The target is an E2 ubiquitin-conjugating enzyme from flowering plants, a member of the family that carries ubiquitin on its way to other proteins. The binding site centers on a hydrophobic patch of strand residues, bordered by loops with acidic side chains and by the end of the target chain.

Target sequence: MVKNTIDYLCKHPVDGFSAGLVDEKNIFEWNVTIIGPPDTLYEGGFFNAIMSFPQNYPNSPPTVRFTSDMWHPNVYSDGRVCISILHPPGDDPSGYELASERWTPVHTVESIMLSIISMLSGPNDESPANVEAAKEWREKRDEFKKKVSRCVRKSQEML

The starting design is a 65-residue minibinder that meets this site with two helices: MSENRRRIEKIASLLEALFYRKQREVEKHERGDGGNPEEFMEYLRKILRLIEFVFRKLLEAIRKQ

Predicted starting complex, target first:
């Protein structure tokens, strides 16, 4: 399953990202590069991230962690992406709250990547992973833009 | 597998993705589904500059191999 997906993605161009293995011997660790969406502050960026697949995938979601500098309300300071489809089922005490927004096994690598690209296009500052970035997004948009511009430039230089 | 070979493969993949993105926008414009002509030309200038930048990075990586 995971090996066939990486083989497919290497042969079929996908708008917005590229994918490869970190190590040929471990198909459960992928290096993905996200191309900053057009008409966003991230435009022109080439942001590297590690996608890690758990042993029970697809019952549990993979994790995604940016290794490039990233300034975004929904990305922790250590690079981990915090969006609802990457949240495991069953951690909610009620069991029903926001179930439609959490991980289900029908999600694919492509749907995950599209969700991350959507996140870059529209930050959610109501439940931030990075409180300082969320505050800048709301209150100091010019400072936010400057930090993102630096991230974009760094991602290009590291290419 | 050397680190530089993986870098070359990654940059080549990104270049291919950018050409694909450009081609899709050209096809949309030819069908009349894209934005106005001025927005399309601005997009073309931006995407072609980005393609040129990535191509230069690819050549740099090949030169070190």
């Amino acid at each position: 399953m995971v090996k066939n997906t990486i083989d497919y993605l290497c042969k079929h161009p996908v708008d917005g990202f590229s994918a490869g293995l970190v190590d040929e011997k471990n198909i459960f660790e992928w290096n993905v590069t996200i191309i900053g969406p057009p008409d966003t502050l991230y435009e022109g960026g080439f942001f590297n991230a590690i996608m890690s697949f758990p042993q029970n995938y697809p019952n549990s979601p993979p994790t995604v962690r940016f290794t490039s500098d990233m300034w975004h309300p929904n990305v922790y300071s250590d690079g981990r992406v915090c969006i609802s489809i990457l949240h495991p089922p069953g951690d909610d005490p009620s069991g029903y709250e926001l179930a439609s927004e959490r991980w289900t096994p029908v999600h694919t690598v492509e749907s995950i990547m599209l969700s991350i690209i959507s996140m870059l296009s529209g930050p959610n500052d109501e439940s931030p992973a990075n409180v300082e970035a969320a505050k800048e997004w709301r209150e100091k948009r010019d400072e936010f833009k400057k930090k993102v511009s630096r991230c974009v430039r760094k991602s290009q230089e590291m290419l | 597998m050397s680190e530089n070979r993986r870098r070359i493969e990654k940059i080549a993949s990104l270049l291919e993705a950018l050409f694909y993105r450009k081609q899709r926008e050209v096809e949309k414009h030819e069908r009349g589904d894209g934005g106005n002509p001025e927005e399309f030309m601005e997009y073309l200038r931006k995407i072609l500059r980005l393609i040129e930048f990535v191509f230069r990075k690819l050549l740099e990586a090949i030169r070190k191999q």

All structures and binding outcomes here are computed by a model, not measured. Each step mutates the binder and is compared with the parent sequence, the best design up to that point.

## Step 1: Two hydrophobic contacts

What does L14->V + F53->L do? On helix 1, L14 rests against target S18, T33, I35 and F46. On helix 2, F53 meets target F46, Q156 and L159.

Prediction: The pair is favored by the calculation and becomes the parent sequence. V14 keeps target T33 and F46, and L53 keeps Q156. Binder V54 now reaches target L159, and binder K57 hydrogen-bonds to the backbone of target E157. Smaller side chains may let the helices settle closer, though neither mutation can be credited alone.

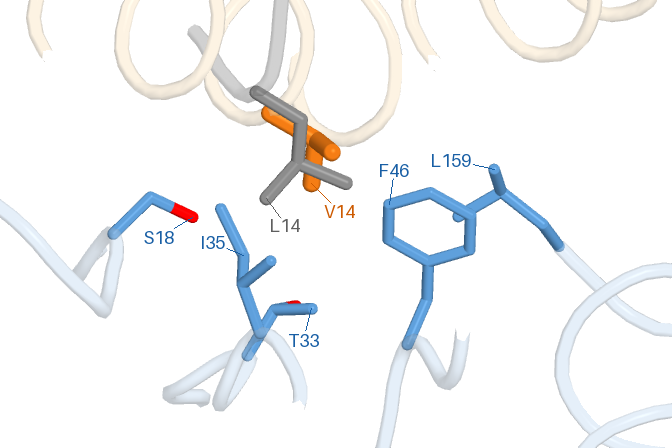
L14->V near target S18, T33, I35 and F46, with the old side chain gray, the new one orange and target residues blue. Dashes in these pictures mark polar contacts in a single prediction; some don't hold up in repeat predictions, and the text doesn't count them.

## Step 2: Reversing a charge

R21 on helix 1 forms a salt bridge with target D15. How does R21->D fare?

Prediction: It scores far below the parent sequence, and the model cannot place the binder reliably. Putting one carboxylate beside another probably turns attraction into repulsion.

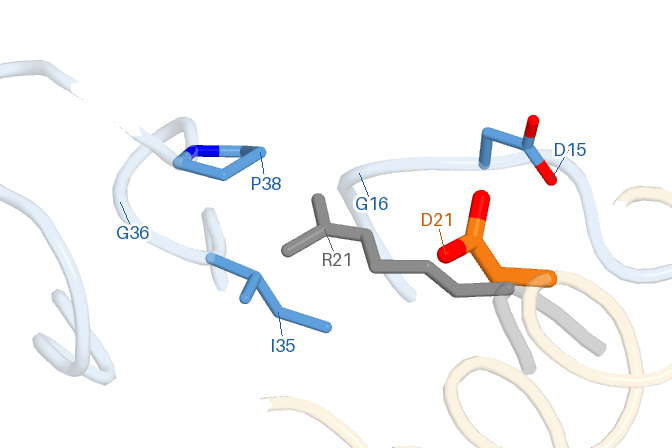
R21->D with target D15, I35 and P38.

## Step 3: Early in helix 1

What happens with R7->L + I11->V? R7 hydrogen-bonds to the backbone of target L159, and I11 lies against the same residue.

Prediction: The variant is predicted to bind much more weakly. It docks differently, and neither new residue keeps a consistent hold on the target. Leucine's side chain cannot donate a hydrogen bond and valine has less reach, so either change could contribute.

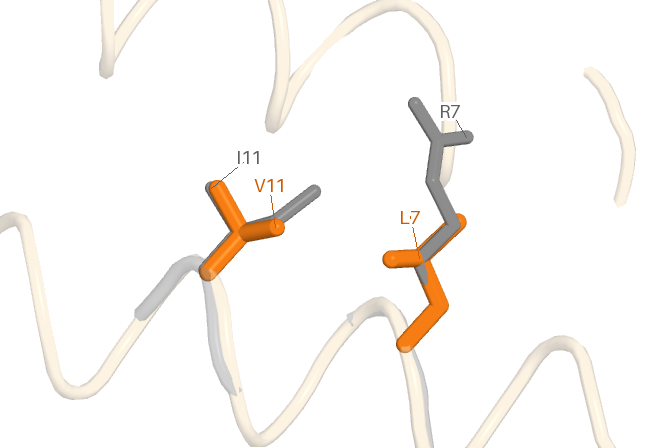
R7->L + I11->V, with the old binder overlaid on the new pose and no target residue near enough to draw.

## Step 4: One site on each helix

V14 touches target T33 and F46, while K57 bonds to the backbone of target E157. What about V14->M + K57->I?

Prediction: This is a far poorer predicted binder, with no dependable pose. Methionine may crowd the patch, and isoleucine cannot make lysine's hydrogen bond. The two effects cannot be separated.

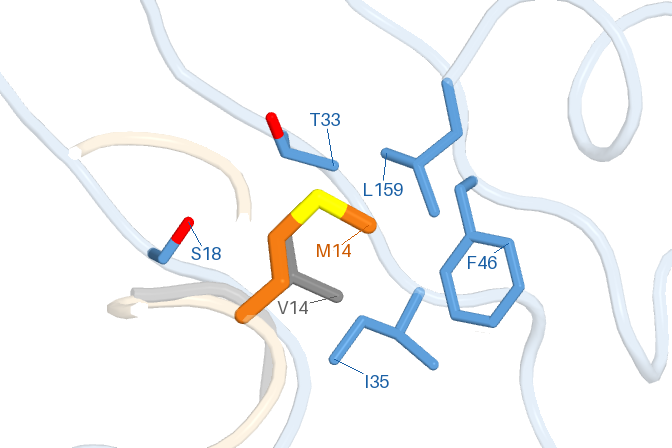
V14->M overlaid on the earlier pose, near target T33, I35 and F46.

## Step 5: Tyrosine to glutamine

What does Y20->Q change? This helix 1 tyrosine lies along the target loop of P13, V14 and D15.

Prediction: The mutation is disfavored. Q20 only grazes target P13 and D15. Binder R21 gains a hydrogen bond to target I35's backbone and binder R24 reaches D15, while binder Y43 leaves target P38. A polar amide probably covers this loop less well than a largely nonpolar side chain.

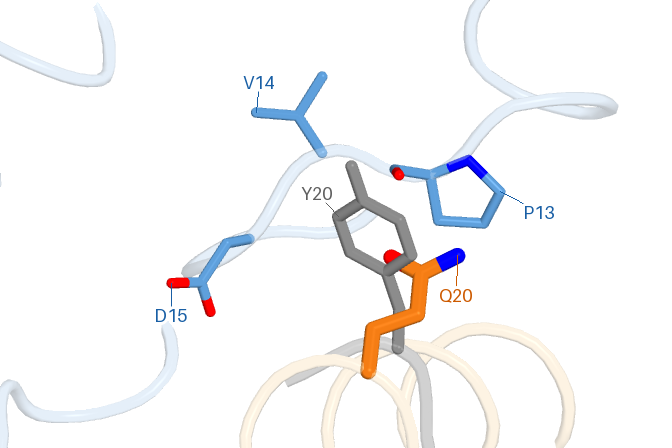
Y20->Q beside target P13, V14 and D15.

## Step 6: A leucine and a lysine

L18 on helix 1 sits against target I35 and F46, and K46 on helix 2 forms a salt bridge with target E43. How does L18->A + K46->R compare?

Prediction: It comes out far behind, and its placement is uncertain. Alanine likely leaves a gap over the hydrophobic patch. Arginine keeps the charge but changes the shape, so it may share the blame.

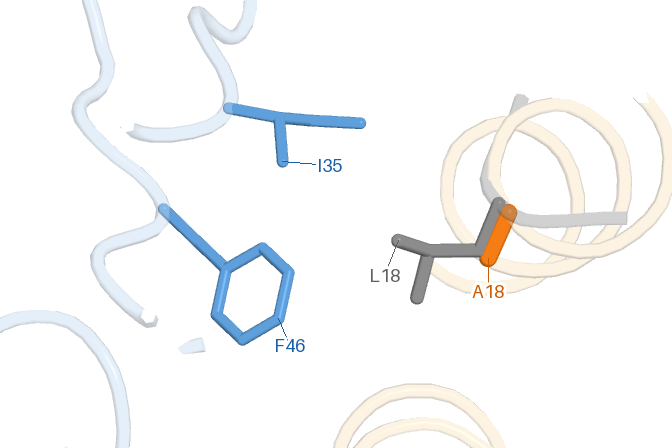
L18->A overlaid on the earlier pose, with target I35 and F46.

## Step 7: Trading polarity

What follows from R6->F + L53->K? R6 hydrogen-bonds to the backbone of target V22, and L53 leans on target Q156.

Prediction: Weaker binding is expected. F6 loses the hydrogen bond and only brushes target V22. K53 forms a hydrogen bond with target Q156, and binder R24 meets target D15. These gains apparently fail to offset the lost backbone bond, the lost leucine packing, or both.

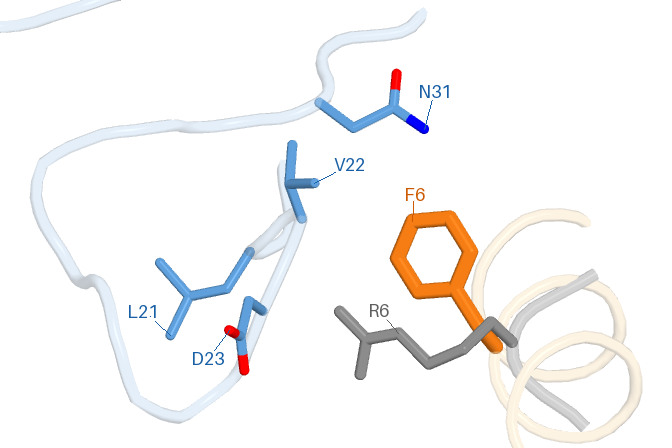
R6->F near target L21, V22 and D23.

## Step 8: A small residue on helix 1

A17 makes only glancing contact with target V14, F17 and I35. What does A17->V do?

Prediction: It scores about level with the parent sequence, which is retained. V17 settles against target D15 and I35, while binder Y43 loses contact with target P38. There seems to be room for valine but little to gain from it.

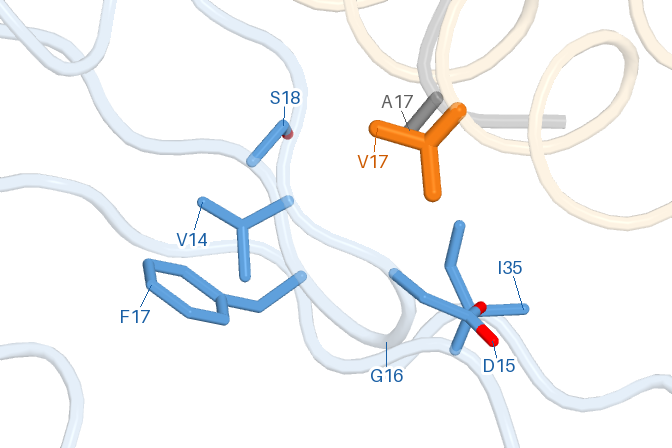
A17->V among target V14, D15, F17 and I35.

## Step 9: Lysine to leucine

How does K46->L fare, given the lysine's salt bridge with target E43?

Prediction: The calculation strongly disfavors it. L46 still touches target E43, but the binder shifts and its I11 comes away from target L159. Contact without a complementary charge appears insufficient here.

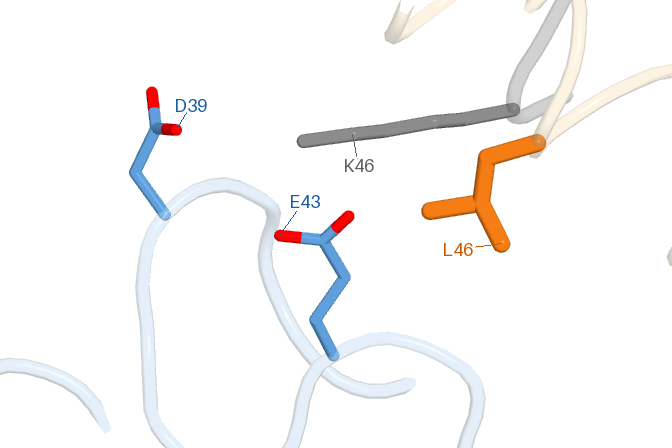
K46->L beside target D39 and E43.

## Step 10: A ring at position 7

R7 donates a hydrogen bond to the backbone of target L159. What happens with R7->Y?

Prediction: The variant scores far below the parent sequence and has no trustworthy pose. Tyrosine can donate a hydrogen bond, but it lacks arginine's charge and flexible reach. Those may matter at the end of the target chain, as leucine's result in step 3 also hints.

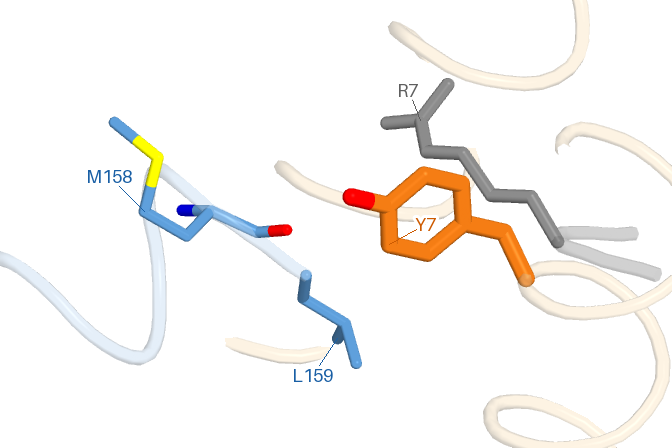
R7->Y overlaid on the earlier pose, near target M158 and L159.

## Step 11: A ring at position 21

What does R21->Y do to the position that pairs with target D15?

Prediction: Binding is predicted to be much weaker, and the docking is unreliable. Since neutral tyrosine and acidic aspartate both fare badly, the likely common cause is the missing salt bridge rather than repulsion alone.

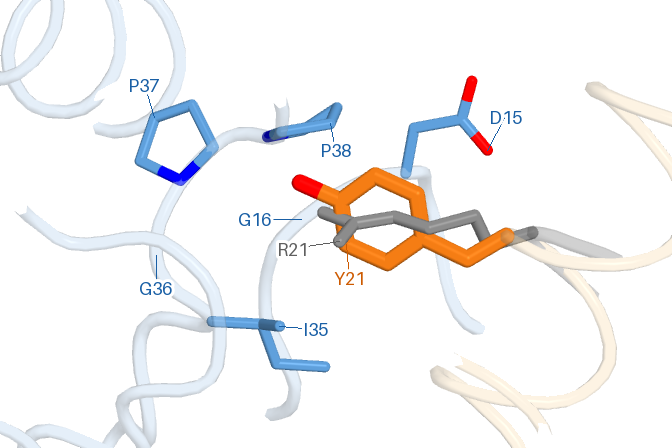
R21->Y with target D15, I35, G36 and P38.

## Step 12: Two valines

I11 contacts target L159, and L18 covers target I35 and F46. How does I11->V + L18->V compare?

Prediction: The pair comes out far behind, without a convincing bound position. Both side chains remain hydrophobic but get shorter, which may loosen the packing. As in steps 3 and 6, the individual costs are unknown.

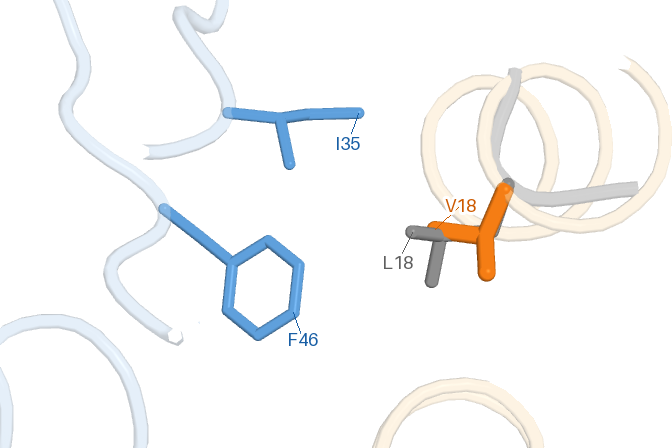
L18->V overlaid on the earlier pose, with target I35 and F46.

## Step 13: Tyrosine to arginine

On helix 2, Y43 rests on target P38. What about Y43->R?

Prediction: It is predicted to bind more tightly and becomes the parent sequence. R43 itself makes no lasting target contact, but binder R21 now lies against target P38 and binder R24 meets target D15. Removing the ring may make room for R21, or the added charge may suit the nearby acidic loops. The contacts do not settle which.

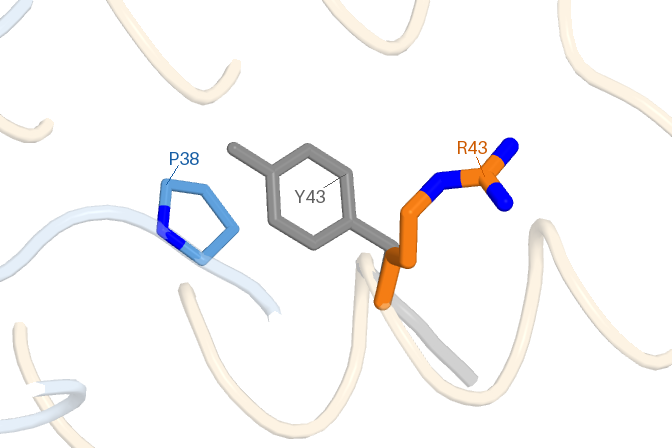
Y43->R with target P38.

## Step 14: The helix 2 lysines

What does K46->R + K57->E do? K46 pairs with target E43, and K57 bonds to the backbone of target E157.

Prediction: This is a much poorer predicted binder, and the model finds no reliable pose. Glutamate cannot donate the hydrogen bond and may be repelled by target E157. K46->R again has a companion mutation, so its own effect stays unclear.

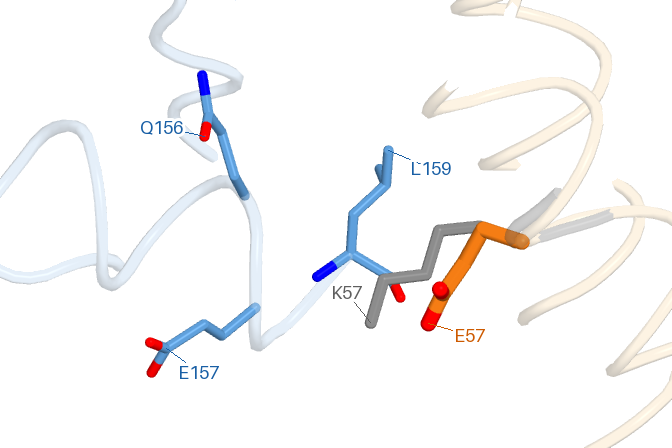
K57->E overlaid on the earlier pose, near target Q156, E157 and L159.

## Step 15: A tryptophan at the rim

E16 on helix 1 just skims target P13. How does E16->W fare?

Prediction: The calculation sees little difference, and the parent sequence stays. W16 lies against target P13, but this peripheral contact seems to add little.

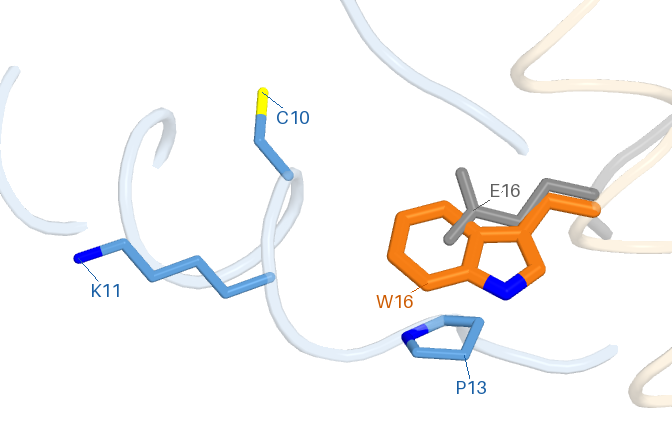
E16->W near target C10, K11 and P13.

## Step 16: Tyrosine to valine

Y20 lies along target P13, V14 and D15. What does Y20->V do?

Prediction: It comes out ahead and becomes the parent sequence. V20 touches the same loop residues, so the contacts alone do not explain the gain. Given glutamine's result, a compact nonpolar side chain may fit this loop best.

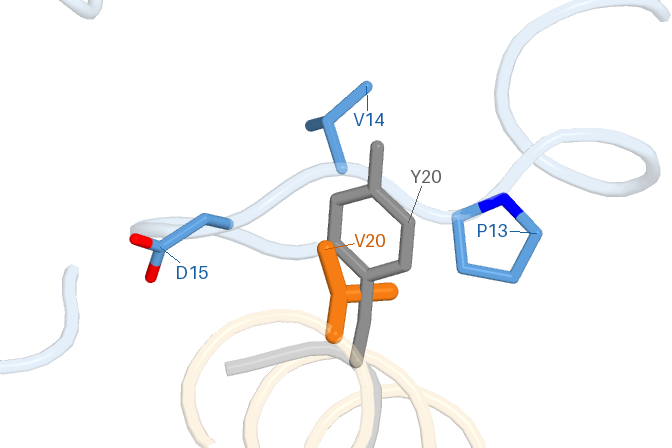
Y20->V beside target P13, V14 and D15.

## What this target wants

The best design carries L14->V + Y20->V + Y43->R + F53->L. It scores far above the starting design, and its interface is modelled with confidence.

Final sequence: MSENRRRIEKIASVLEALFVRKQREVEKHERGDGGNPEEFMERLRKILRLIELVFRKLLEAIRKQ

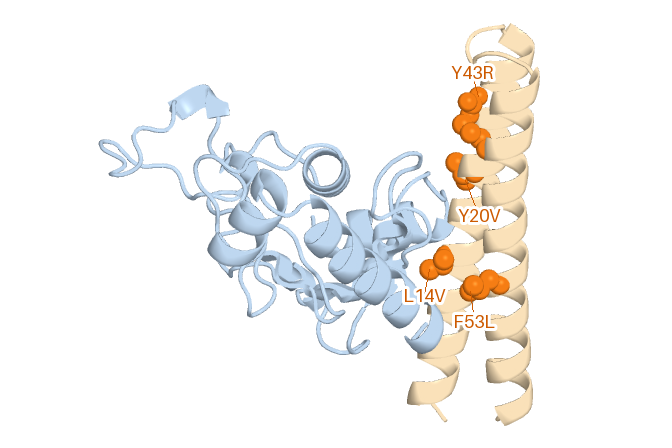
The final complex, with the target pale blue, the binder pale orange and side chains that differ from the start as orange spheres.

At the center, the predictions favor aliphatic side chains. Binder V14 and L18 cover target I35 and F46, binder L50 and V54 also meet F46, and binder L53 rests on target Q156. Binder V20 suits the target's P13 loop better than tyrosine or glutamine does.

Around that core, they favor basic side chains. Binder R21 and R24 pair with target D15, binder K46 pairs with target E43, and binder R7 and K57 bond to the backbone of target L159 and E157. Arginine is also preferred over tyrosine at binder position 43, despite making no stable contact.

The clearest changes to avoid are those that remove the positive charge at binder positions 7, 21 or 46, each very costly in the prediction even alone. Paired mutations also argue for keeping binder R6, I11, L18 and K57, though less directly. Extra bulk at binder positions 16 and 17 brings no predicted benefit.